User: The target is UPF0235 protein EOP61_35650 from Sphingomonadales, possibly a single domain of it.

Target sequence: MTAWSIVPDGITLAVRASPKAGRDWLTVKLTAAPSDGAANHALVRLLARSLGVAKRDVTLASGATSRLKRLHISGDPATLAAALTRITEGKA

Starting nanobody, numbered sequentially: QVQLQESGGGLVQPGGSLRLSCAASGSLLRYELMGWYRQAPGKQRELVAAITLYGKTLYADSVKGRFTISRDNAKNTVYLQMNSLKPEDTAVYYCTAILRSDSRRYWGQGTQVTVSS

This is the structural model for those sequences.
Amino acid sequence: MTAWSIVPDGITLAVRASPKAGRDWLTVKLTAAPSDGAANHALVRLLARSLGVAKRDVTLASGATSRLKRLHISGDPATLAAALTRITEGKA
Amino acid sequence: QVQLQESGGGLVQPGGSLRLSCAASGSLLRYELMGWYRQAPGKQRELVAAITLYGKTLYADSVKGRFTISRDNAKNTVYLQMNSLKPEDTAVYYCTAILRSDSRRYWGQGTQVTVSS
């Protein structure tokens, strides 16, 4: 069980917008005002920048109104996995 | 200048096994990811398996349970143990690595794996 997994055209990622981290999701800090739209927009921008992909390649798969969100990131799975490792390298 | 040196390809009968190795240059370099892609004639290159610097493994569904990826970080070497080989595994297998310092992907020249009687 992991916070992310490979799918045919990219990866899926489980994210929690909170200070708590765990095996099944990643914790992300957001600076956007607390609202469903603003927080979701900020999350997409943050992940796109952090992973080196376009914003259009990051889509919210579930959790639009929840702190627990699932995203799909389009792209080469190995490239995305390496970027995620760099972002999360203090957690293993 | 990153160099990837592959070995271990060849011809094998269905049901057989092969072990691929790939050594990446630079004993002081860190590779965020090392892994294998394959390309059969007329098909797009596809991920086979990858392993991160911290040991997280990724497998294509078509090879899960048959292939095992591992790495030796001290040698910057990645291994692919391929068991229960099938004719559809026939392809050129390319080693790949992503260097931590520049985040760039590098490729080996490829090694042929042929599964045939």
């Amino acid at each position: 069980m992991t916070a992310w997994s490979i799918v045919p055209d990219g990866i899926t990622l489980a994210v929690r917008a909170s200070p708590k981290a765990g095996r099944d999701w990643l914790t992300v800090k957001l600076t956007a005002a607390p609202s469903d739209g603003a927080a979701n927009h900020a999350l997409v921008r943050l992940l796109a920048r952090s992973l080196g992909v376009a914003k259009r390649d990051v889509t919210l798969a579930s959790g639009a109104t929840s702190r627990l969100k699932r995203l799909h990131i389009s792209g080469d799975p190995a490239t995305l996995a390496a970027a995620l490792t760099r972002i999360t390298e203090g957690k293993a | 200048q990153v160099q990837l040196q592959e070995s271990g390809g060849g011809l094998v009968q269905p049901g057989g096994s092969l072990r691929l190795s790939c050594a990446a240059s630079g004993s002081l370099l860190r590779y965020e990811l090392m892994g294998w892609y394959r390309q059969a004639p007329g098909k797009q290159r596809e991920l086979v398996a990858a392993i991160t610097l911290y040991g997280k493994t990724l497998y294509a569904d078509s090879v899960k349970g048959r292939f095992t990826i591992s790495r030796d970080n001290a040698k910057n070497t990645v291994y692919l143990q391929m068991n229960s080989l099938k004719p559809e595994d026939t392809a050129v297998y390319y080693c790949t690595a992503i260097l931590r310092s520049d985040s760039r992907r590098y490729w080996g020249q490829g090694t042929q794996v042929t599964v045939s009687s």

Advisor: All structures and binding effects discussed here are computed, not measured.

User: The first round swaps E32→D in CDR1 and R100→W in CDR3. E32 rests against target A82 and R86, and R100 forms a salt bridge with target E89. What happens?

Advisor: The pair is predicted to be damaging, with no reliable pose to inspect. Shortening one side chain and removing the other's positive charge could each weaken the hold on the target helix. The start remains the parent sequence.

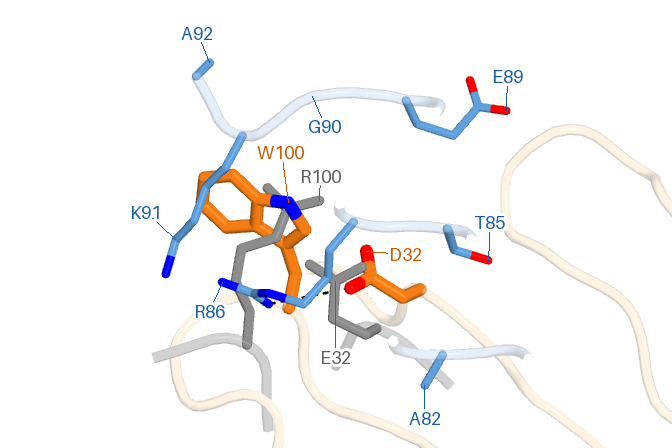
E32→D and R100→W near target A82, R86 and E89, with old side chains gray, new ones orange and target residues blue. In every panel, a dashed line is a polar contact in that particular model; the text goes by what most predictions agree on, which may be fewer bonds.

User: What about E32→I alone, at that same spot against target A82 and R86?

Advisor: It ranks better and becomes the parent sequence. I32 keeps both contacts and adds target T85, while the backbone of binder L99 gains a hydrogen bond to target R86. A branched hydrophobic side chain probably fits this helix surface well.

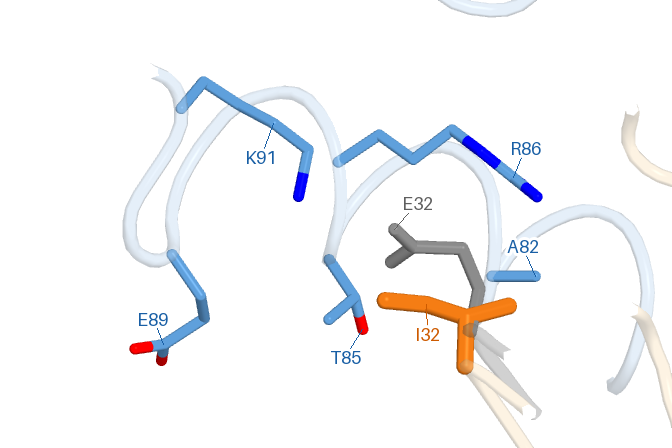
E32→I beside target A82, T85 and R86.

User: Next come Y54→N and Y59→V in CDR2, with R100→E. Y54 lies against target T85 and E89, Y59 grazes target I6, and R100 now hydrogen-bonds to target R86 through the backbone.

Advisor: This is a predicted loss, so the parent sequence stays. N54 hardly reaches the tyrosine's partners, V59 remains peripheral, and binder L58 loses target I6. E100 keeps the backbone bond but puts a negative charge near target E89. Lost packing and repulsion may both contribute.

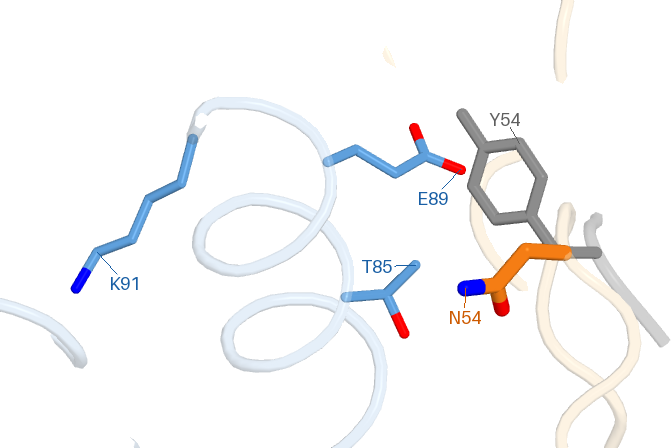
Y54→N near target T85 and E89.

User: How do K56→R in CDR2 and D102→W and S103→E in CDR3 fare? K56 leans on target W4, D102 brushes target R86, and S103 hydrogen-bonds to that arginine.

Advisor: They are predicted to be tolerated, ranking about level, and are not carried forward. R56 keeps target W4 and adds a salt bridge to target E89. W102 stays marginal, and E103 finds no lasting partner. The gained and lost interactions may cancel.

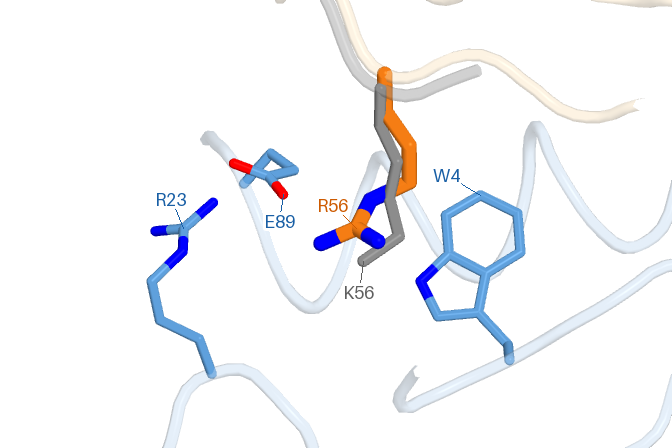
K56→R with target W4, R23 and E89.

User: Suppose the swaps are I32→L and K56→Q, where I32 covers target A82, T85 and R86 and K56 touches target W4.

Advisor: That variant underperforms in silico and is dropped. Both new residues keep the old partners. Binder L99 loses its backbone bond to target R86, while binder R100 regains its salt bridge to target E89. These contacts don't clearly explain the decline.

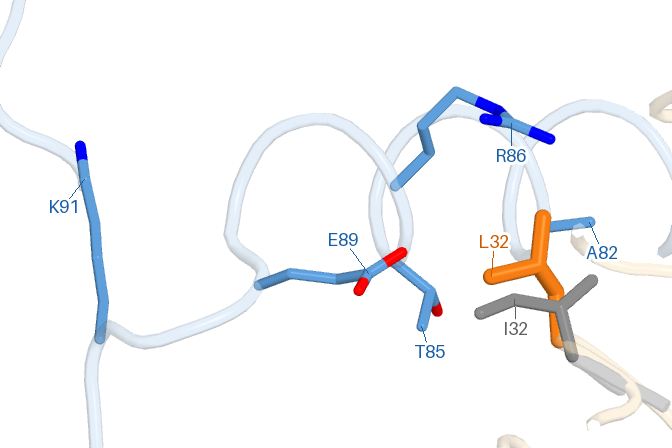
I32→L beside target A82, T85 and R86.

User: This round pairs L58→N in CDR2 with S103→M. L58 sits against target W4 and I6, and S103 has its hydrogen bond to target R86.

Advisor: Together they are predicted to boost binding, and both enter the parent sequence. N58 hydrogen-bonds to the backbone of target W4 and I6 and packs along W4, S5 and I6. M103 lies against target A82 and R86. Binder Y54 and R100 gain polar interactions with target E89, though binder I32 loses target A82 and binder L99 loses its backbone bond.

An amide can pair with exposed strand backbone as leucine cannot, and methionine offers flexible packing against the helix. Either could account for the gain.

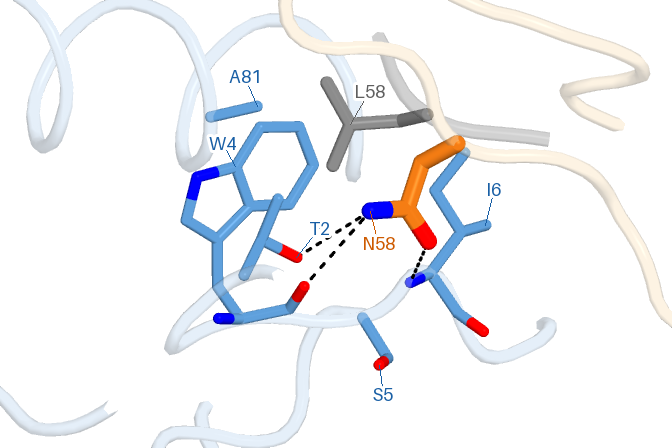
L58→N alongside target W4, S5 and I6.

User: Now take Y54→D, with I98→V and R105→Y in CDR3. Y54 packs against target T85 and E89 and hydrogen-bonds to the latter, and I98 touches target A82. R105 has a salt bridge to target D76 and a hydrogen bond to target T79.

Advisor: The variant ranks far worse, has no dependable pose and is set aside. Aspartate could repel target E89, valine has less reach than isoleucine, and tyrosine cannot form the salt bridge. Their shares of the loss can't be separated.

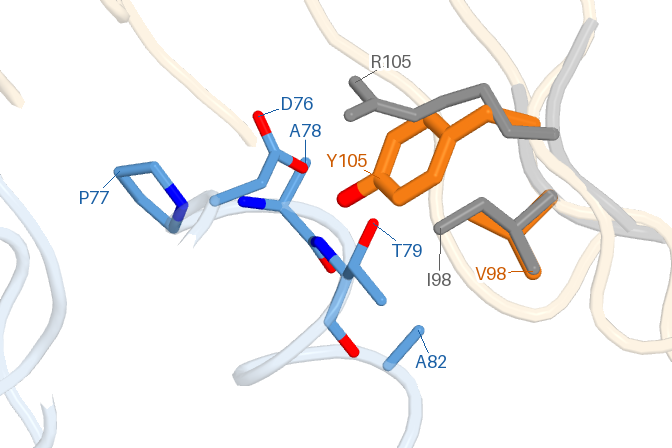
R105→Y and I98→V laid onto the parent sequence's pose, near target D76, T79 and A82.

User: What of K56→M and Y59→L? K56 now rests on target T2, and Y59 only skims target I6.

Advisor: This pair outperforms the parent sequence in silico and replaces it. M56 still rests on target T2, and L59 still only skims target I6. An uncharged side chain may sit more easily at position 56, but the contacts reveal no clear cause.

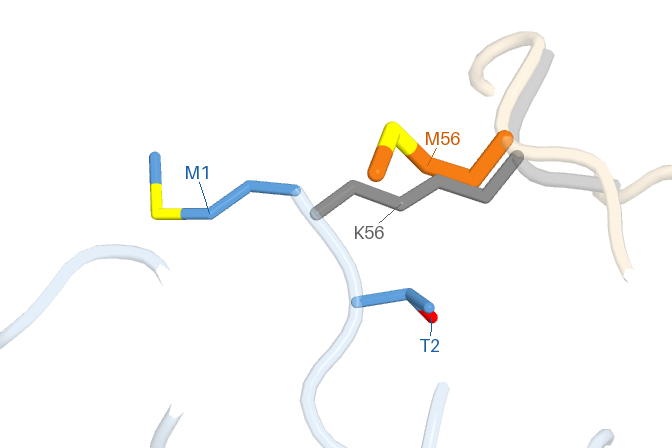
K56→M near target M1 and T2.

User: Then there are L29→S and Y31→F in CDR1, with S101→D in CDR3. None of the old residues holds a steady contact with the target.

Advisor: The set is predicted to be advantageous, and all of it is kept. S29 and F31 stay off the target, while D101 gains a backbone hydrogen bond to target R86. Changes in loop shape or charge may help, though no single swap can take the credit.

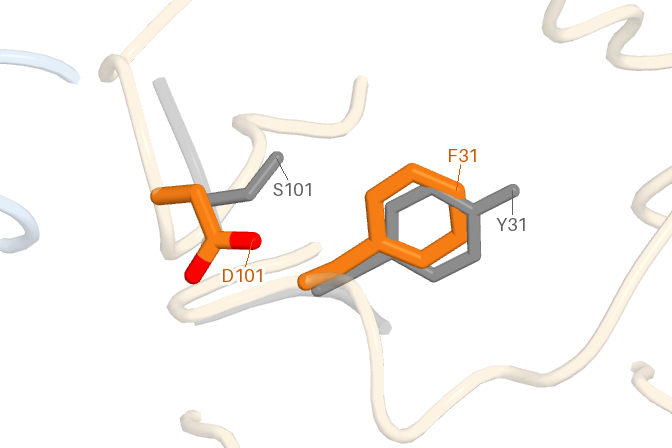
S101→D and Y31→F, with no target residue close enough to be drawn.

User: What if N58→L and L59→Y restore the starting residues there? N58 hydrogen-bonds to target T2 and the W4 backbone and packs on target W4 and I6. L59 lightly touches target I6.

Advisor: The predicted loss is large, and the parent sequence stands. L58 keeps the packing but cannot make the side-chain hydrogen bonds, a plausible cause. Y59 has no stable contact, and binder L47 loses target A78. Binder M56 picks up target W4 and binder R100 bridges to target E89, apparently without making up the difference.

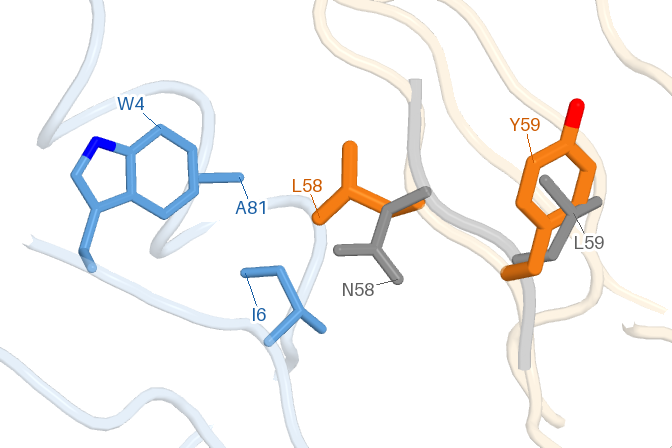
N58→L and L59→Y near target W4 and I6, with the old binder laid onto the new pose.

User: Consider R100→S and R105→G. R100 has a backbone bond to target R86, while R105 engages target D76 and T79 through its salt bridge and hydrogen bond.

Advisor: These swaps are predicted to diminish binding and are not kept. Neither new residue maintains contact with the target. Removing both arginines strips polar interactions from either end of the helix, and glycine may also loosen CDR3.

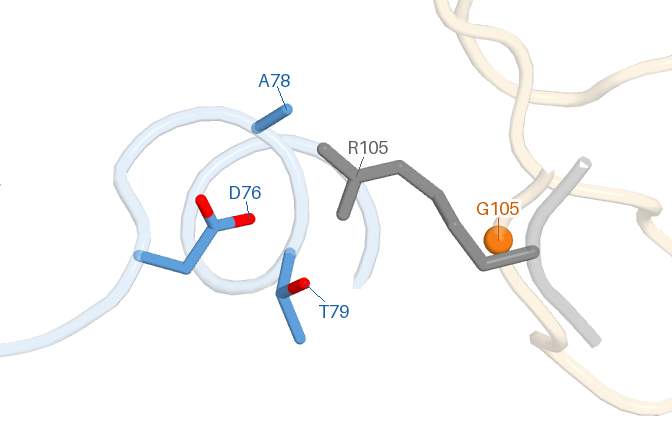
R105→G near target D76, A78 and T79.

User: And T52→Q with Y54→F, both in CDR2? T52 touches target T85, and Y54 lies against target T85 and E89.

Advisor: The pair ranks worse, leaving the parent sequence in place. Q52 reaches target W4 and hydrogen-bonds to target T85, and binder R100 bridges to target E89, but F54 loses steady contact. The tyrosine hydroxyl may help seat the ring, or the longer glutamine may displace it.

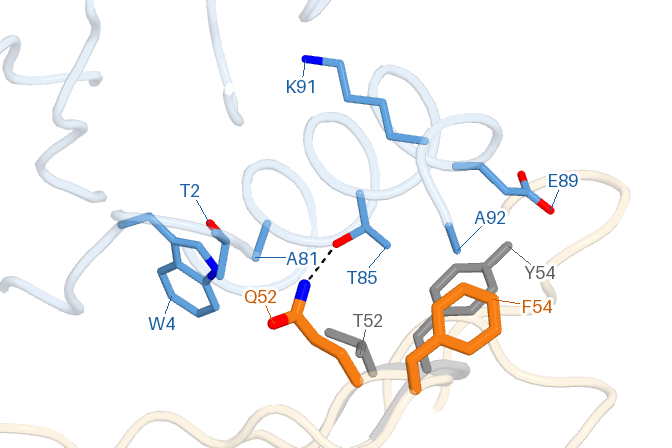
T52→Q and Y54→F with target W4, T85 and E89.

User: Another round has M56→I and D101→Y. M56 contacts target T2, and D101 has its backbone bond to target R86.

Advisor: The predicted effect is neutral, and the parent sequence is unchanged. I56 keeps target T2, whereas Y101 only grazes target R86. This suggests that position 56 accepts another hydrophobic shape and that the bond at 101 is dispensable.

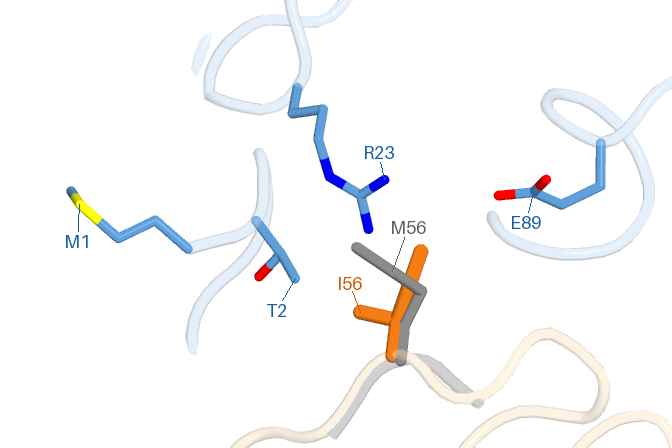
M56→I near target M1 and T2.

User: How about T52→S and R100→Q? T52 packs against target T85, and R100 bonds to target R86 through the backbone.

Advisor: The result underperforms in silico and is discarded. S52 scarcely meets target T85, probably because it lacks threonine's methyl group, and Q100 has no persistent contact. Either change could be responsible.

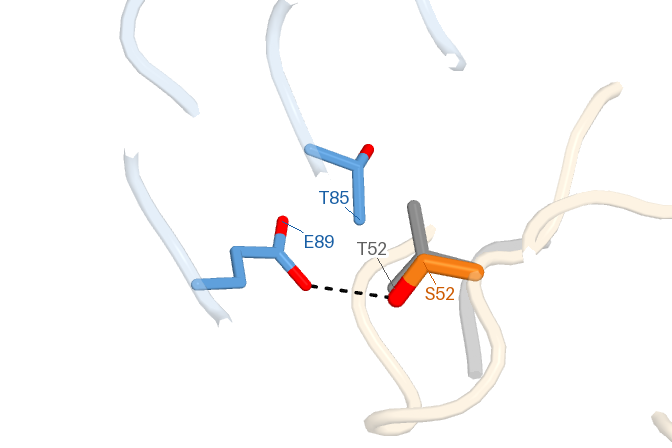
T52→S near target T85 and E89.

User: What follows from L33→T in CDR1 and A50→S in CDR2? L33 nestles against target A78, A81 and A82, and A50 just brushes target W4.

Advisor: They are predicted to be severely damaging, yield no trustworthy pose and are dropped. The target's alanines form a nonpolar patch that a shorter, more polar threonine would probably cover poorly. Serine adds polarity too and may share the blame.

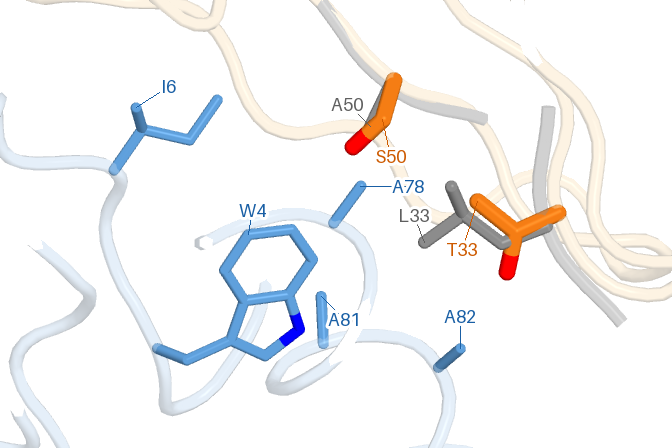
L33→T and A50→S laid onto the parent sequence's pose, near target W4, A78, A81 and A82.

User: Take N58→L with M103→S. N58 has its bonds to target T2 and the W4 backbone, plus packing on target W4 and I6. M103 spans target A82, A83 and R86.

Advisor: This ranks far worse and is not adopted. L58 again packs without the hydrogen bonds, and S103 barely reaches target R86. Binder M56 gains target W4, and binder L99 and D102 gain backbone bonds to target R86. Both reversions of N58 accompany large predicted losses, which points to its amide, although it is never changed alone.

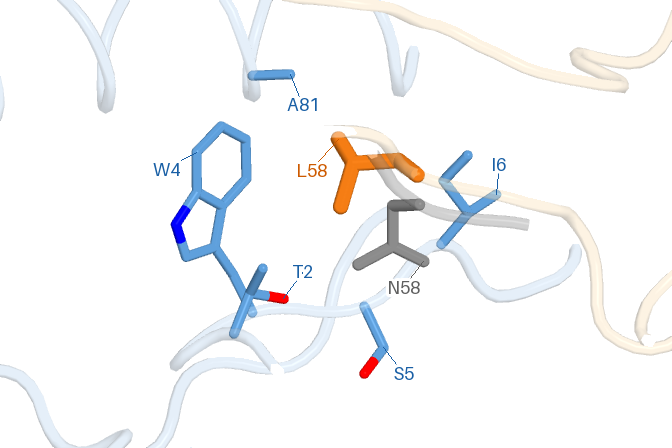
N58→L beside target T2, W4 and I6.

User: Which design comes out best, and what does this target want?

Advisor: The best is the parent sequence from round nine, carrying L29→S, Y31→F, E32→I, K56→M, L58→N, Y59→L, S101→D and S103→M. It ranks far better than the start, with a confidently predicted interface.

Final sequence: QVQLQESGGGLVQPGGSLRLSCAASGSLSRFILMGWYRQAPGKQRELVAAITLYGMTNLADSVKGRFTISRDNAKNTVYLQMNSLKPEDTAVYYCTAILRDDMRRYWGQGTQVTVSS

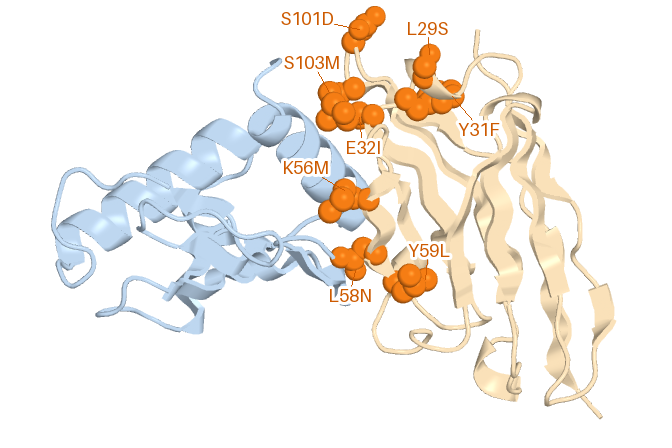
The whole final complex, with the target pale blue, the binder pale orange and side chains that differ from the start as orange spheres.

The predictions favor hydrophobic cover over the target helix from A78 to R86, supplied by binder I32, L33, I98 and M103, with framework L47 against target I6, P77 and A78. Only the preference for isoleucine over glutamate at 32 rests on a lone swap.

Around that core, they favor specific polar partners. Binder N58 offers an amide to target T2 and the strand backbone. Binder R105 supplies a positive charge for target D76, which framework Y37 also hydrogen-bonds. Near target T85, R86 and E89, the preferred binder residues are T52, Y54 and R100, though the arginine's salt bridge comes and goes. Binder positions 56 and 101 appear more permissive.

The predictions argue against acidic side chains facing target E89, smaller or more polar residues over the alanine patch, leucine at binder position 58, and removing the CDR3 arginines at 100 and 105. Each of these cautions is inferred from swaps made in combination.